User: The target is a type II secretion system F family protein from an Armatimonadota bacterium, possibly a single domain of it: MTVSPTELDDFTRAFSSRVDSGESLTAVLGTLATTATNPTLSQAAADLVNDLRGGATLSQGMAKHPSVFDDEYRTVIRRGEATGRLDDALRILA

The starting binder is this antibody Fv: VH: EVKLVESGGGLVKPGGSLKLSCAASGFTLSKQYISWVRQTPEKRLEWVATIFDDGEFIYSLDSVKGRFTFFRDNARNTLYLQMSSLRSEDTAMYFCSRYSSSSSDNYWGQGTLVTVSS VL: DVLMTQTPLSLPVGLGDQASISCRSSQSPSDILAWLFMEWYLQKPGQSPKLLIYKASNRASGVPDRFSGSGSGTDFTLKISRVEAEDLGVYYCFQADDDGNTFGGGTKLEIK

In silico complex, binder last:
Amino acid sequence: MTVSPTELDDFTRAFSSRVDSGESLTAVLGTLATTATNPTLSQAAADLVNDLRGGATLSQGMAKHPSVFDDEYRTVIRRGEATGRLDDALRILA
Amino acid sequence: EVKLVESGGGLVKPGGSLKLSCAASGFTLSKQYISWVRQTPEKRLEWVATIFDDGEFIYSLDSVKGRFTFFRDNARNTLYLQMSSLRSEDTAMYFCSRYSSSSSDNYWGQGTLVTVSS
Amino acid sequence: DVLMTQTPLSLPVGLGDQASISCRSSQSPSDILAWLFMEWYLQKPGQSPKLLIYKASNRASGVPDRFSGSGSGTDFTLKISRVEAEDLGVYYCFQADDDGNTFGGGTKLEIK
Repeated sequence: MTVSPTELDDFTRAFSSRVDSGESLTAVLGTLATTATNPTLSQAAADLVNDLRGGATLSQGMAKHPSVFDDEYRTVIRRGEATGRLDDALRILA
Repeated sequence: EVKLVESGGGLVKPGGSLKLSCAASGFTLSKQYISWVRQTPEKRLEWVATIFDDGEFIYSLDSVKGRFTFFRDNARNTLYLQMSSLRSEDTAMYFCSRYSSSSSDNYWGQGTLVTVSS
Repeated sequence: DVLMTQTPLSLPVGLGDQASISCRSSQSPSDILAWLFMEWYLQKPGQSPKLLIYKASNRASGVPDRFSGSGSGTDFTLKISRVEAEDLGVYYCFQADDDGNTFGGGTKLEIK
């Protein structure tokens, strides 16, 4: 099932807001996996939790879901991760 | 108050090993991205690595991959950098650093000097 | 890798003068977000670097308003409207890109 731009925007805003509040990435993504109504997006979020727990970076996990997270999205995430500025990266994507 | 304190630097011969520490206080290392940045004798700043909390992953310079290992001890709120196969070009003052855009702050420790010399 | 070229390398100024430092990326960033990861740092003698400017133009906490940053694309500028003795040190620009994180070579601000 295709993820709409609106669905991705809502997902990204929720992601950004909860990271800003200091929640861990795995906790935030776990919540988003259960609350997302689009099953493709829900599954992508669940997969990202597993990837992070397995030691992958967020951008590496997102690369497994290119129909959800395109090249531009992943590039901004990678830059944020590499610099410790992921919160800024999520804000600009939202 | 947020503080970062580096330690463990010293003089070591090429091919040697050294373990650096970054002790944090005023915040919990878990849930934070922490960077190692080094300053060479020529005063150039080089980003070395950024360590992410939620897994065991590290973004690092290609030139240190396989030689530098990063791990944390949450009970001691301390990040470690294990350096091996050291080279003369690794000579630098090593800082750990935390960025917080929510408070418009970037925190650096005082640095710890690593000298790799015959 | 991307090169960050700072000019000048050394900048002698009188107290109260305006100072201007340039930083140029060797890579033309194709994305509109280059400024998001553009920062300026000051390292005073005997101290660690301190953040002055983030997101190209935003002052970090506690930074006086005589510091201002500007620029876009590959060209960024730090200005100090009235240099004070406490502003002496080495200024570094910084940018994250696709291949990693790069500091400029530094500009030493000194009183003539």

Where does it sit?

Model: Mainly on the largely helical stretch from R78 to I92, with L25 alongside. Charged residues such as R79, R85 and D88 mix there with a neutral patch at A82, T83 and G84. H: and L: mark the binder's heavy and light chains, target residues have no prefix, and each chain is numbered sequentially. All structures and outcomes here are computed predictions, untested by experiment.

User: What does L:F94I+L:D98F do to the starting design, our first incumbent?

Model: L:F94 rests against T83, and L:D98 forms salt bridges with R78 and R79. The mutant ranks worse, with no reliable placement on the target. Phenylalanine cannot pair with the arginines as a carboxylate does, a plausible cost, though losing the ring beside T83 may also matter.

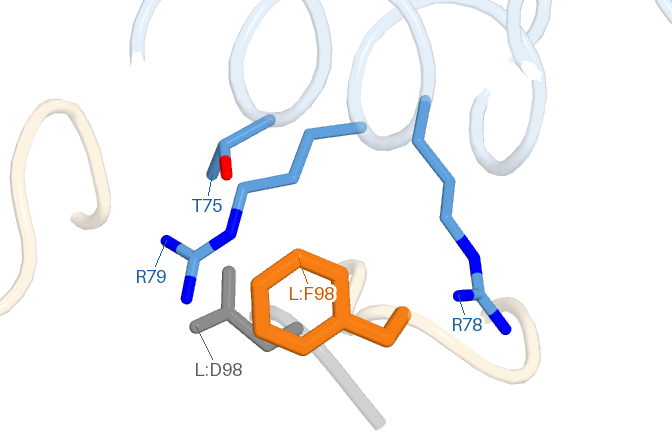
L:D98F near T75, R78 and R79, with the old side chain gray, the new one orange and target residues blue. Each close-up shows one of several predicted models, with close polar atoms joined by dashes; the text counts only contacts that most of the models share.

User: And H:G55L+H:E56Y?

Model: H:G55 has no lasting contact, and H:E56 only grazes the target's G55. The ranking is about level, so the incumbent stays. The leucine brushes L52, the tyrosine leans on the target's G55, and H:I58 meets T57. This edge seems to accept bulk without rewarding it.

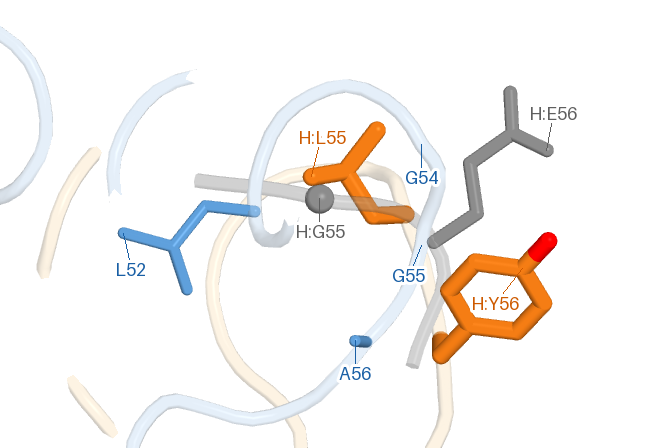
H:E56Y and H:G55L beside target residues L52, G54, G55 and A56.

User: What about H:F57Y+L:D31Y?

Model: H:F57 skims T57, while L:D31 makes a salt bridge with R79. This pair ranks worse and has no dependable docking. Removing an acid from beside R79 may be responsible, but the added heavy-chain hydroxyl is not tested separately.

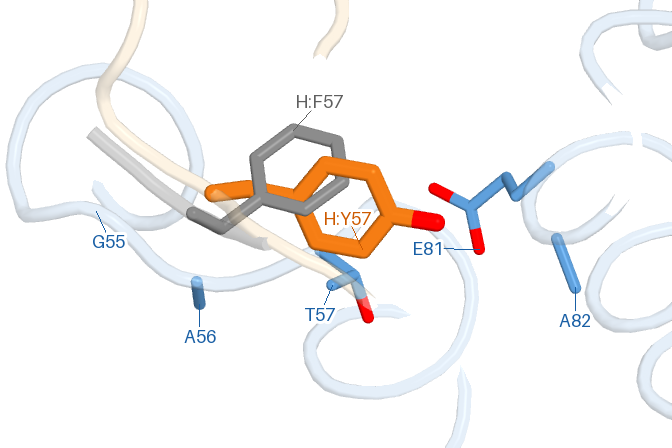
H:F57Y near T57, E81 and A82, with the mutant laid onto the incumbent's pose.

User: How does H:F57R+H:S101P+L:D97E fare?

Model: H:S101 hydrogen-bonds to D87 and R91, while H:F57 and L:D97 lightly touch T57 and R79, respectively. It ranks worse, and its position is uncertain. Proline removes the serine's hydroxyl and constrains CDR-H3, which could disrupt those bonds, although any of the mutations might contribute.

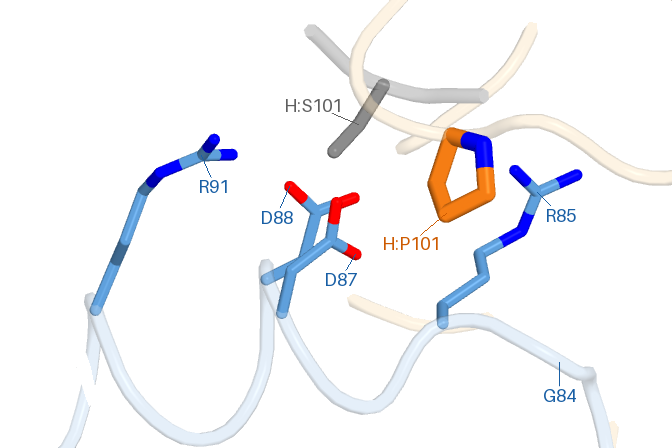
H:S101P near R85, D87, D88 and R91.

User: What happens with H:Y33N+H:E56Y?

Model: H:Y33 lies against E81, G84 and L86, and H:E56 just reaches the target's G55. The result ranks worse, without a convincing pose. Since H:E56Y was tolerated in another pairing, suspicion falls on H:Y33N. Asparagine is probably too small to cover the surface that glycine leaves open to a ring.

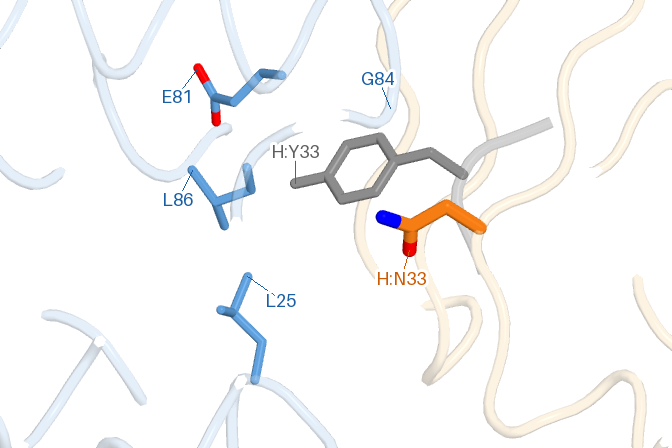
H:Y33N near L25, E81, G84 and L86.

User: And H:S101E+L:D97E?

Model: The serine bonds to D87 and R91, and the aspartate grazes R79. This mutant ranks worse and cannot be placed with confidence. Glutamate near D87 and D88 could be repelled despite R91. However, L:D97E also accompanied the proline, so it may be a shared cause.

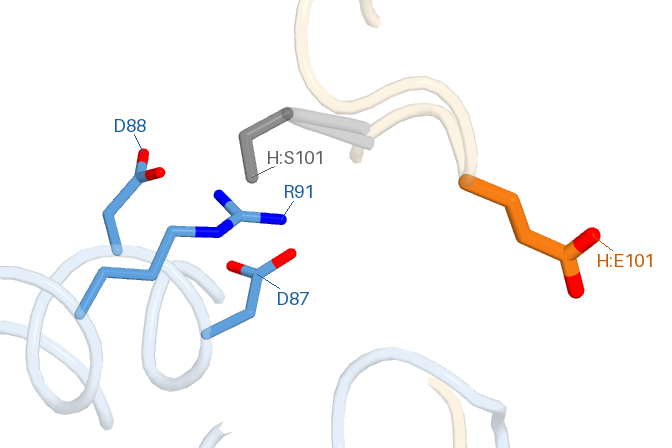
H:S101E near D87, D88 and R91, with the mutant laid onto the incumbent's pose.

User: What about H:Y33R+H:F52H?

Model: H:Y33 covers E81, G84 and L86, and H:F52 sits against L25. The pair ranks worse, leaving the docking unresolved. Arginine could in principle pair with E81, but both replacements probably offer the leucines a poorer nonpolar surface.

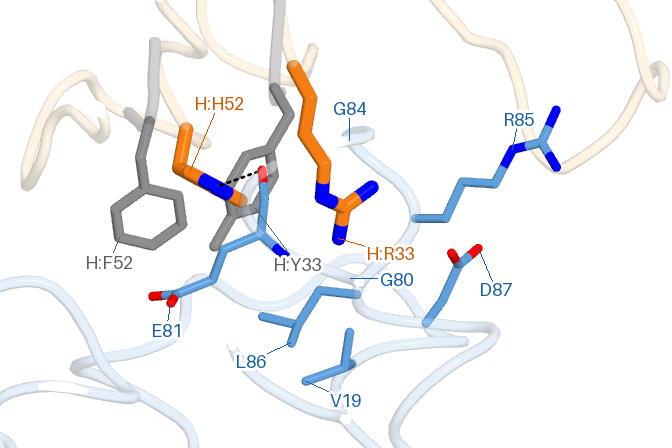
H:Y33R and H:F52H near V19, E81, G84 and L86.

User: How about H:Y99D+L:F94R?

Model: H:Y99 lies along R85 and hydrogen-bonds to D88, while L:F94 contacts T83. Against the incumbent it ranks worse, with no trustworthy pose. The aspartate may clash electrostatically with D88, and the arginine brings charge to a neutral contact. Either could hurt.

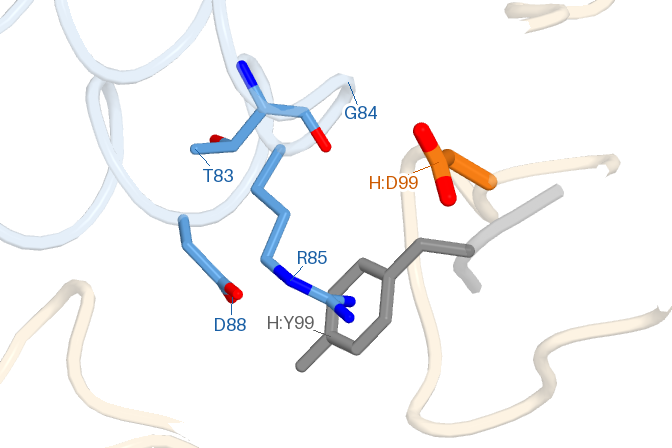
H:Y99D near T83, G84, R85 and D88.

User: What does H:Y59K+L:F37Y give?

Model: H:Y59 rests on A82, and L:F37 nestles against R79, G80 and R85. It ranks worse, and no clear placement emerges. Lysine may cover the alanine poorly, or the space around L:F37 may not accommodate a hydroxyl.

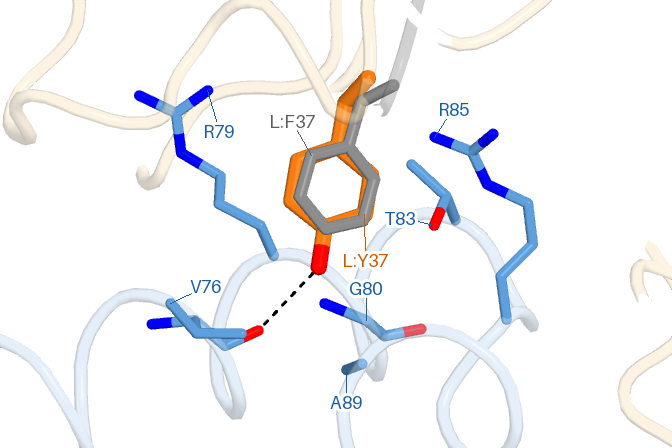
L:F37Y among V76, R79, G80, T83, R85 and A89.

User: And H:K31N+L:D99S?

Model: H:K31 brushes S24, and L:D99 makes no persistent contact. This mutant ranks better and becomes the incumbent, carrying both mutations forward. The asparagine settles against S24, while the serine still has no steady partner. H:Y33 gains a hydrogen bond to E81, L:L33 meets R79 and L:W35 meets I92, though L:D31 loses its salt bridge. A shorter, neutral side chain may fit better beside S24, but the light-chain mutation could contribute indirectly.

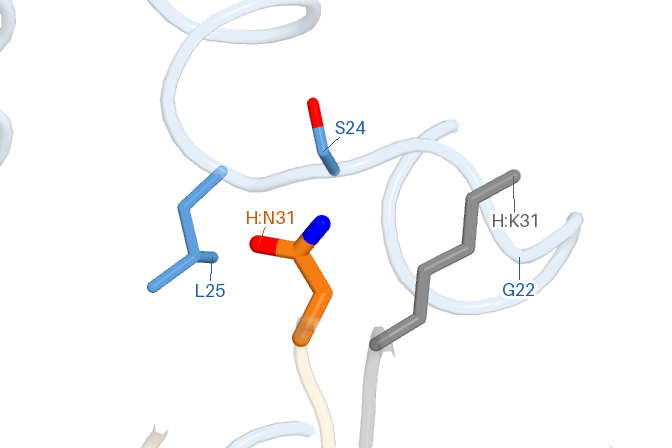
H:K31N beside G22, S24 and L25.

User: From there, what about L:D97G+L:G100P?

Model: L:D97 only skims R79, and L:G100 has no stable target contact. The mutant ranks far worse, with its docking in doubt. Direct contacts do not explain that. Adding flexibility at one position and rigidity at another may distort CDR-L3, which presents L:D98 to the arginines and L:N101 to the A82 backbone.

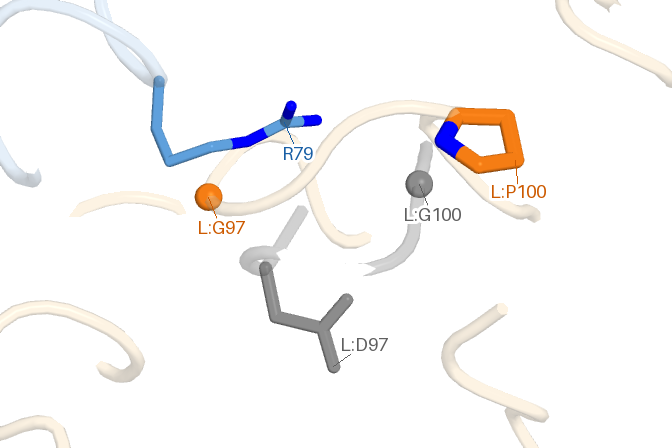
L:D97G and L:G100P near R79, with the mutant laid onto the incumbent's pose.

User: What happens with H:F52Y+L:K55N?

Model: H:F52 contacts L25, and L:K55 lies against D88. The pair ranks far better, and both mutations enter the incumbent. The tyrosine keeps the L25 contact and adds a hydrogen bond to its backbone, while the asparagine just brushes I92. L:D31 regains its salt bridge, L:L33 trades packing against R79 for a backbone hydrogen bond, and H:S101 settles onto D87. The bond from H:Y33 to E81 and a contact between L:L36 and D88 disappear.

Tyrosine plausibly helps by anchoring a ring that already fits. Removing the lysine, which sat near the like-charged R91 in the starting design, may help too, so neither gets sole credit.

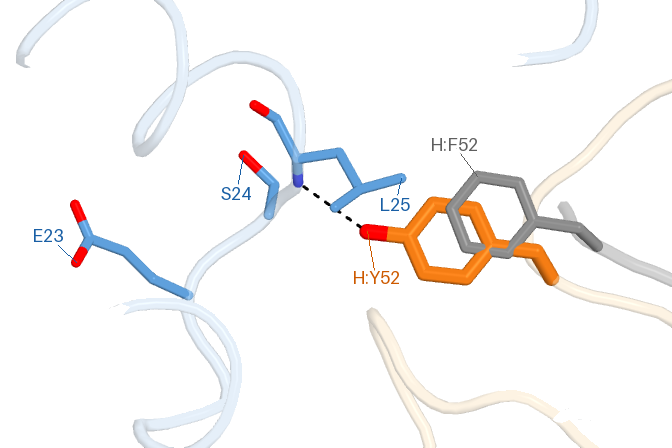
H:F52Y beside E23, S24 and L25.

User: And H:Q32N+L:F37M?

Model: H:Q32 has no steady partner, while L:F37 now touches R79, G80, R85 and A89. This ranks far worse. The asparagine makes no lasting contact either, and methionine retains only R79. The bonds from L:D31 and L:L33 to R79 also vanish. A flexible chain probably cannot fill this space like the flat ring, though the heavy-chain mutation is not excluded.

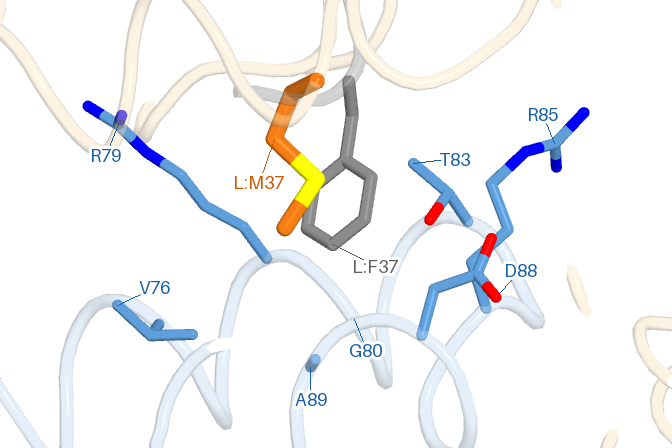
L:F37M among V76, R79, G80, R85 and A89.

User: What about H:G55N+H:I58A+L:A96G?

Model: H:G55 has no regular contact, H:I58 leans on E81, and L:A96 grazes R79 and T83. The combination ranks worse. The asparagine reaches the target's G55 and the new glycine keeps its light contacts, but alanine loses E81. That lost packing, or a looser CDR-L3, may account for the drop.

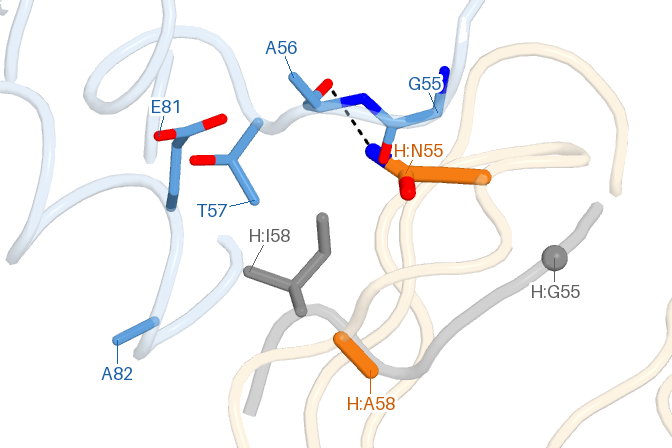
H:I58A and H:G55N near the target's G55, T57 and E81.

User: How does H:S101R+L:D31E+L:A34Q compare?

Model: H:S101 now hydrogen-bonds to D20, D87 and R91, L:D31 pairs with R79, and L:A34 brushes R79. It ranks about the same, and the incumbent is kept. The arginine bonds to D87 through its backbone and forms a salt bridge with D88, but lies close to the positive R91. L:I32 gains contact with E72 and L:N55 bonds to D88. Neither mutated light-chain residue holds a contact, and L:L33 loses its bond to R79. The gains and losses may cancel.

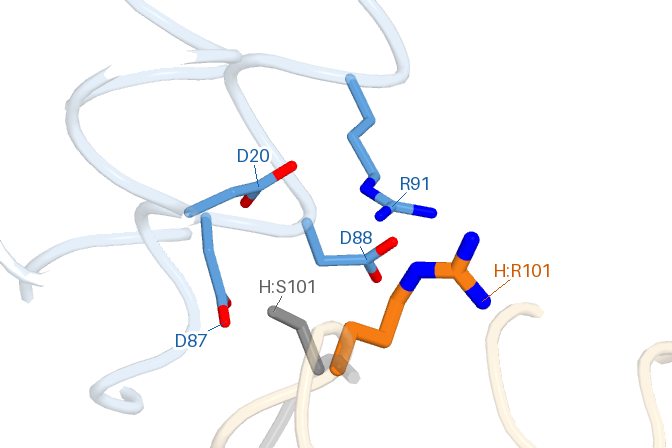
H:S101R among D20, D87, D88 and R91.

User: And H:Q32Y+H:N106R+L:S30N?

Model: H:N106 lightly touches R85, while H:Q32 and L:S30 lack steady contacts. This mutant ranks better and takes over as the incumbent. The tyrosine lies against G22, the arginine hydrogen-bonds to the T83 backbone, and L:N30 stays unengaged. H:Y33 gains L25 and recovers its bond to E81, and H:I58 meets T57. L:L33 and L:Y41 lose their bonds to R79 and R85, respectively. The longer heavy-chain side chains probably help by reaching exposed backbone, though their effects are not separated.

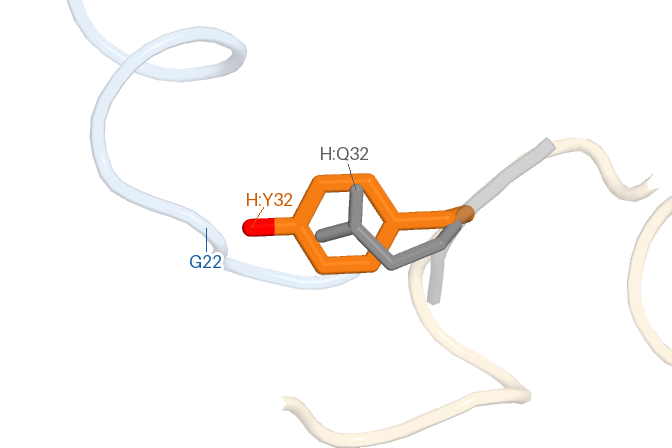
H:Q32Y beside G22.

User: Which design is best overall, and what does this target want?

Model: The best is that incumbent, carrying H:K31N+H:Q32Y+H:F52Y+H:N106R+L:S30N+L:K55N+L:D99S. It ranks far better than the start, and its predicted interface is confident.

Its sequence is: VH: EVKLVESGGGLVKPGGSLKLSCAASGFTLSNYYISWVRQTPEKRLEWVATIYDDGEFIYSLDSVKGRFTFFRDNARNTLYLQMSSLRSEDTAMYFCSRYSSSSSDRYWGQGTLVTVSS VL: DVLMTQTPLSLPVGLGDQASISCRSSQSPNDILAWLFMEWYLQKPGQSPKLLIYNASNRASGVPDRFSGSGSGTDFTLKISRVEAEDLGVYYCFQADDSGNTFGGGTKLEIK

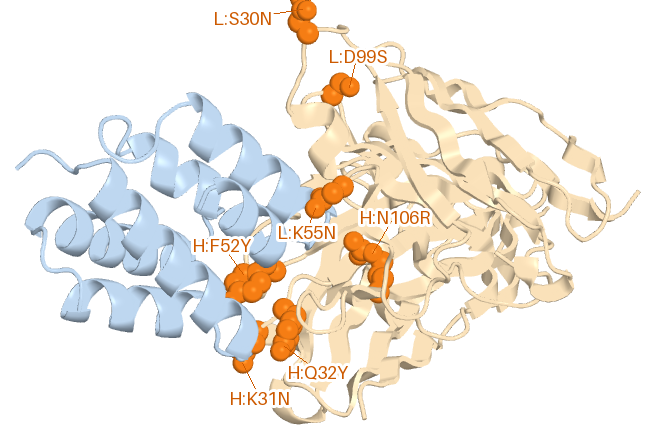
The whole final complex, with the target pale blue, the binder pale orange and side chains that differ from the start as orange spheres.

The predictions favor an aromatic core: H:Y33 over L25, E81, G84 and L86, H:Y59 on A82, H:Y99 along R85 and D88, L:F37 against R79 and G80, and L:F94 on T83. Around it, they favor acids facing the arginines, with L:D98 at R78 and R79, L:D31 at R79 and L:E39 at R85. Neutral polar residues suit the mixed charges, with H:S101 at D20 and D87 and L:N55 at R85, although arginine at H:101 is tolerated in combination.

They also favor hydrogen bonds to the target's backbone, from H:Y52 to L25, H:N31 to G22, H:R106 to T83, and H:T50 and L:N101 to A82. Because the mutations come in groups, individual preferences remain inferences. The predictions weigh against replacing core rings with small, flexible or charged side chains, placing acids near D87 and D88, and putting prolines or extra glycines into the CDR3 loops.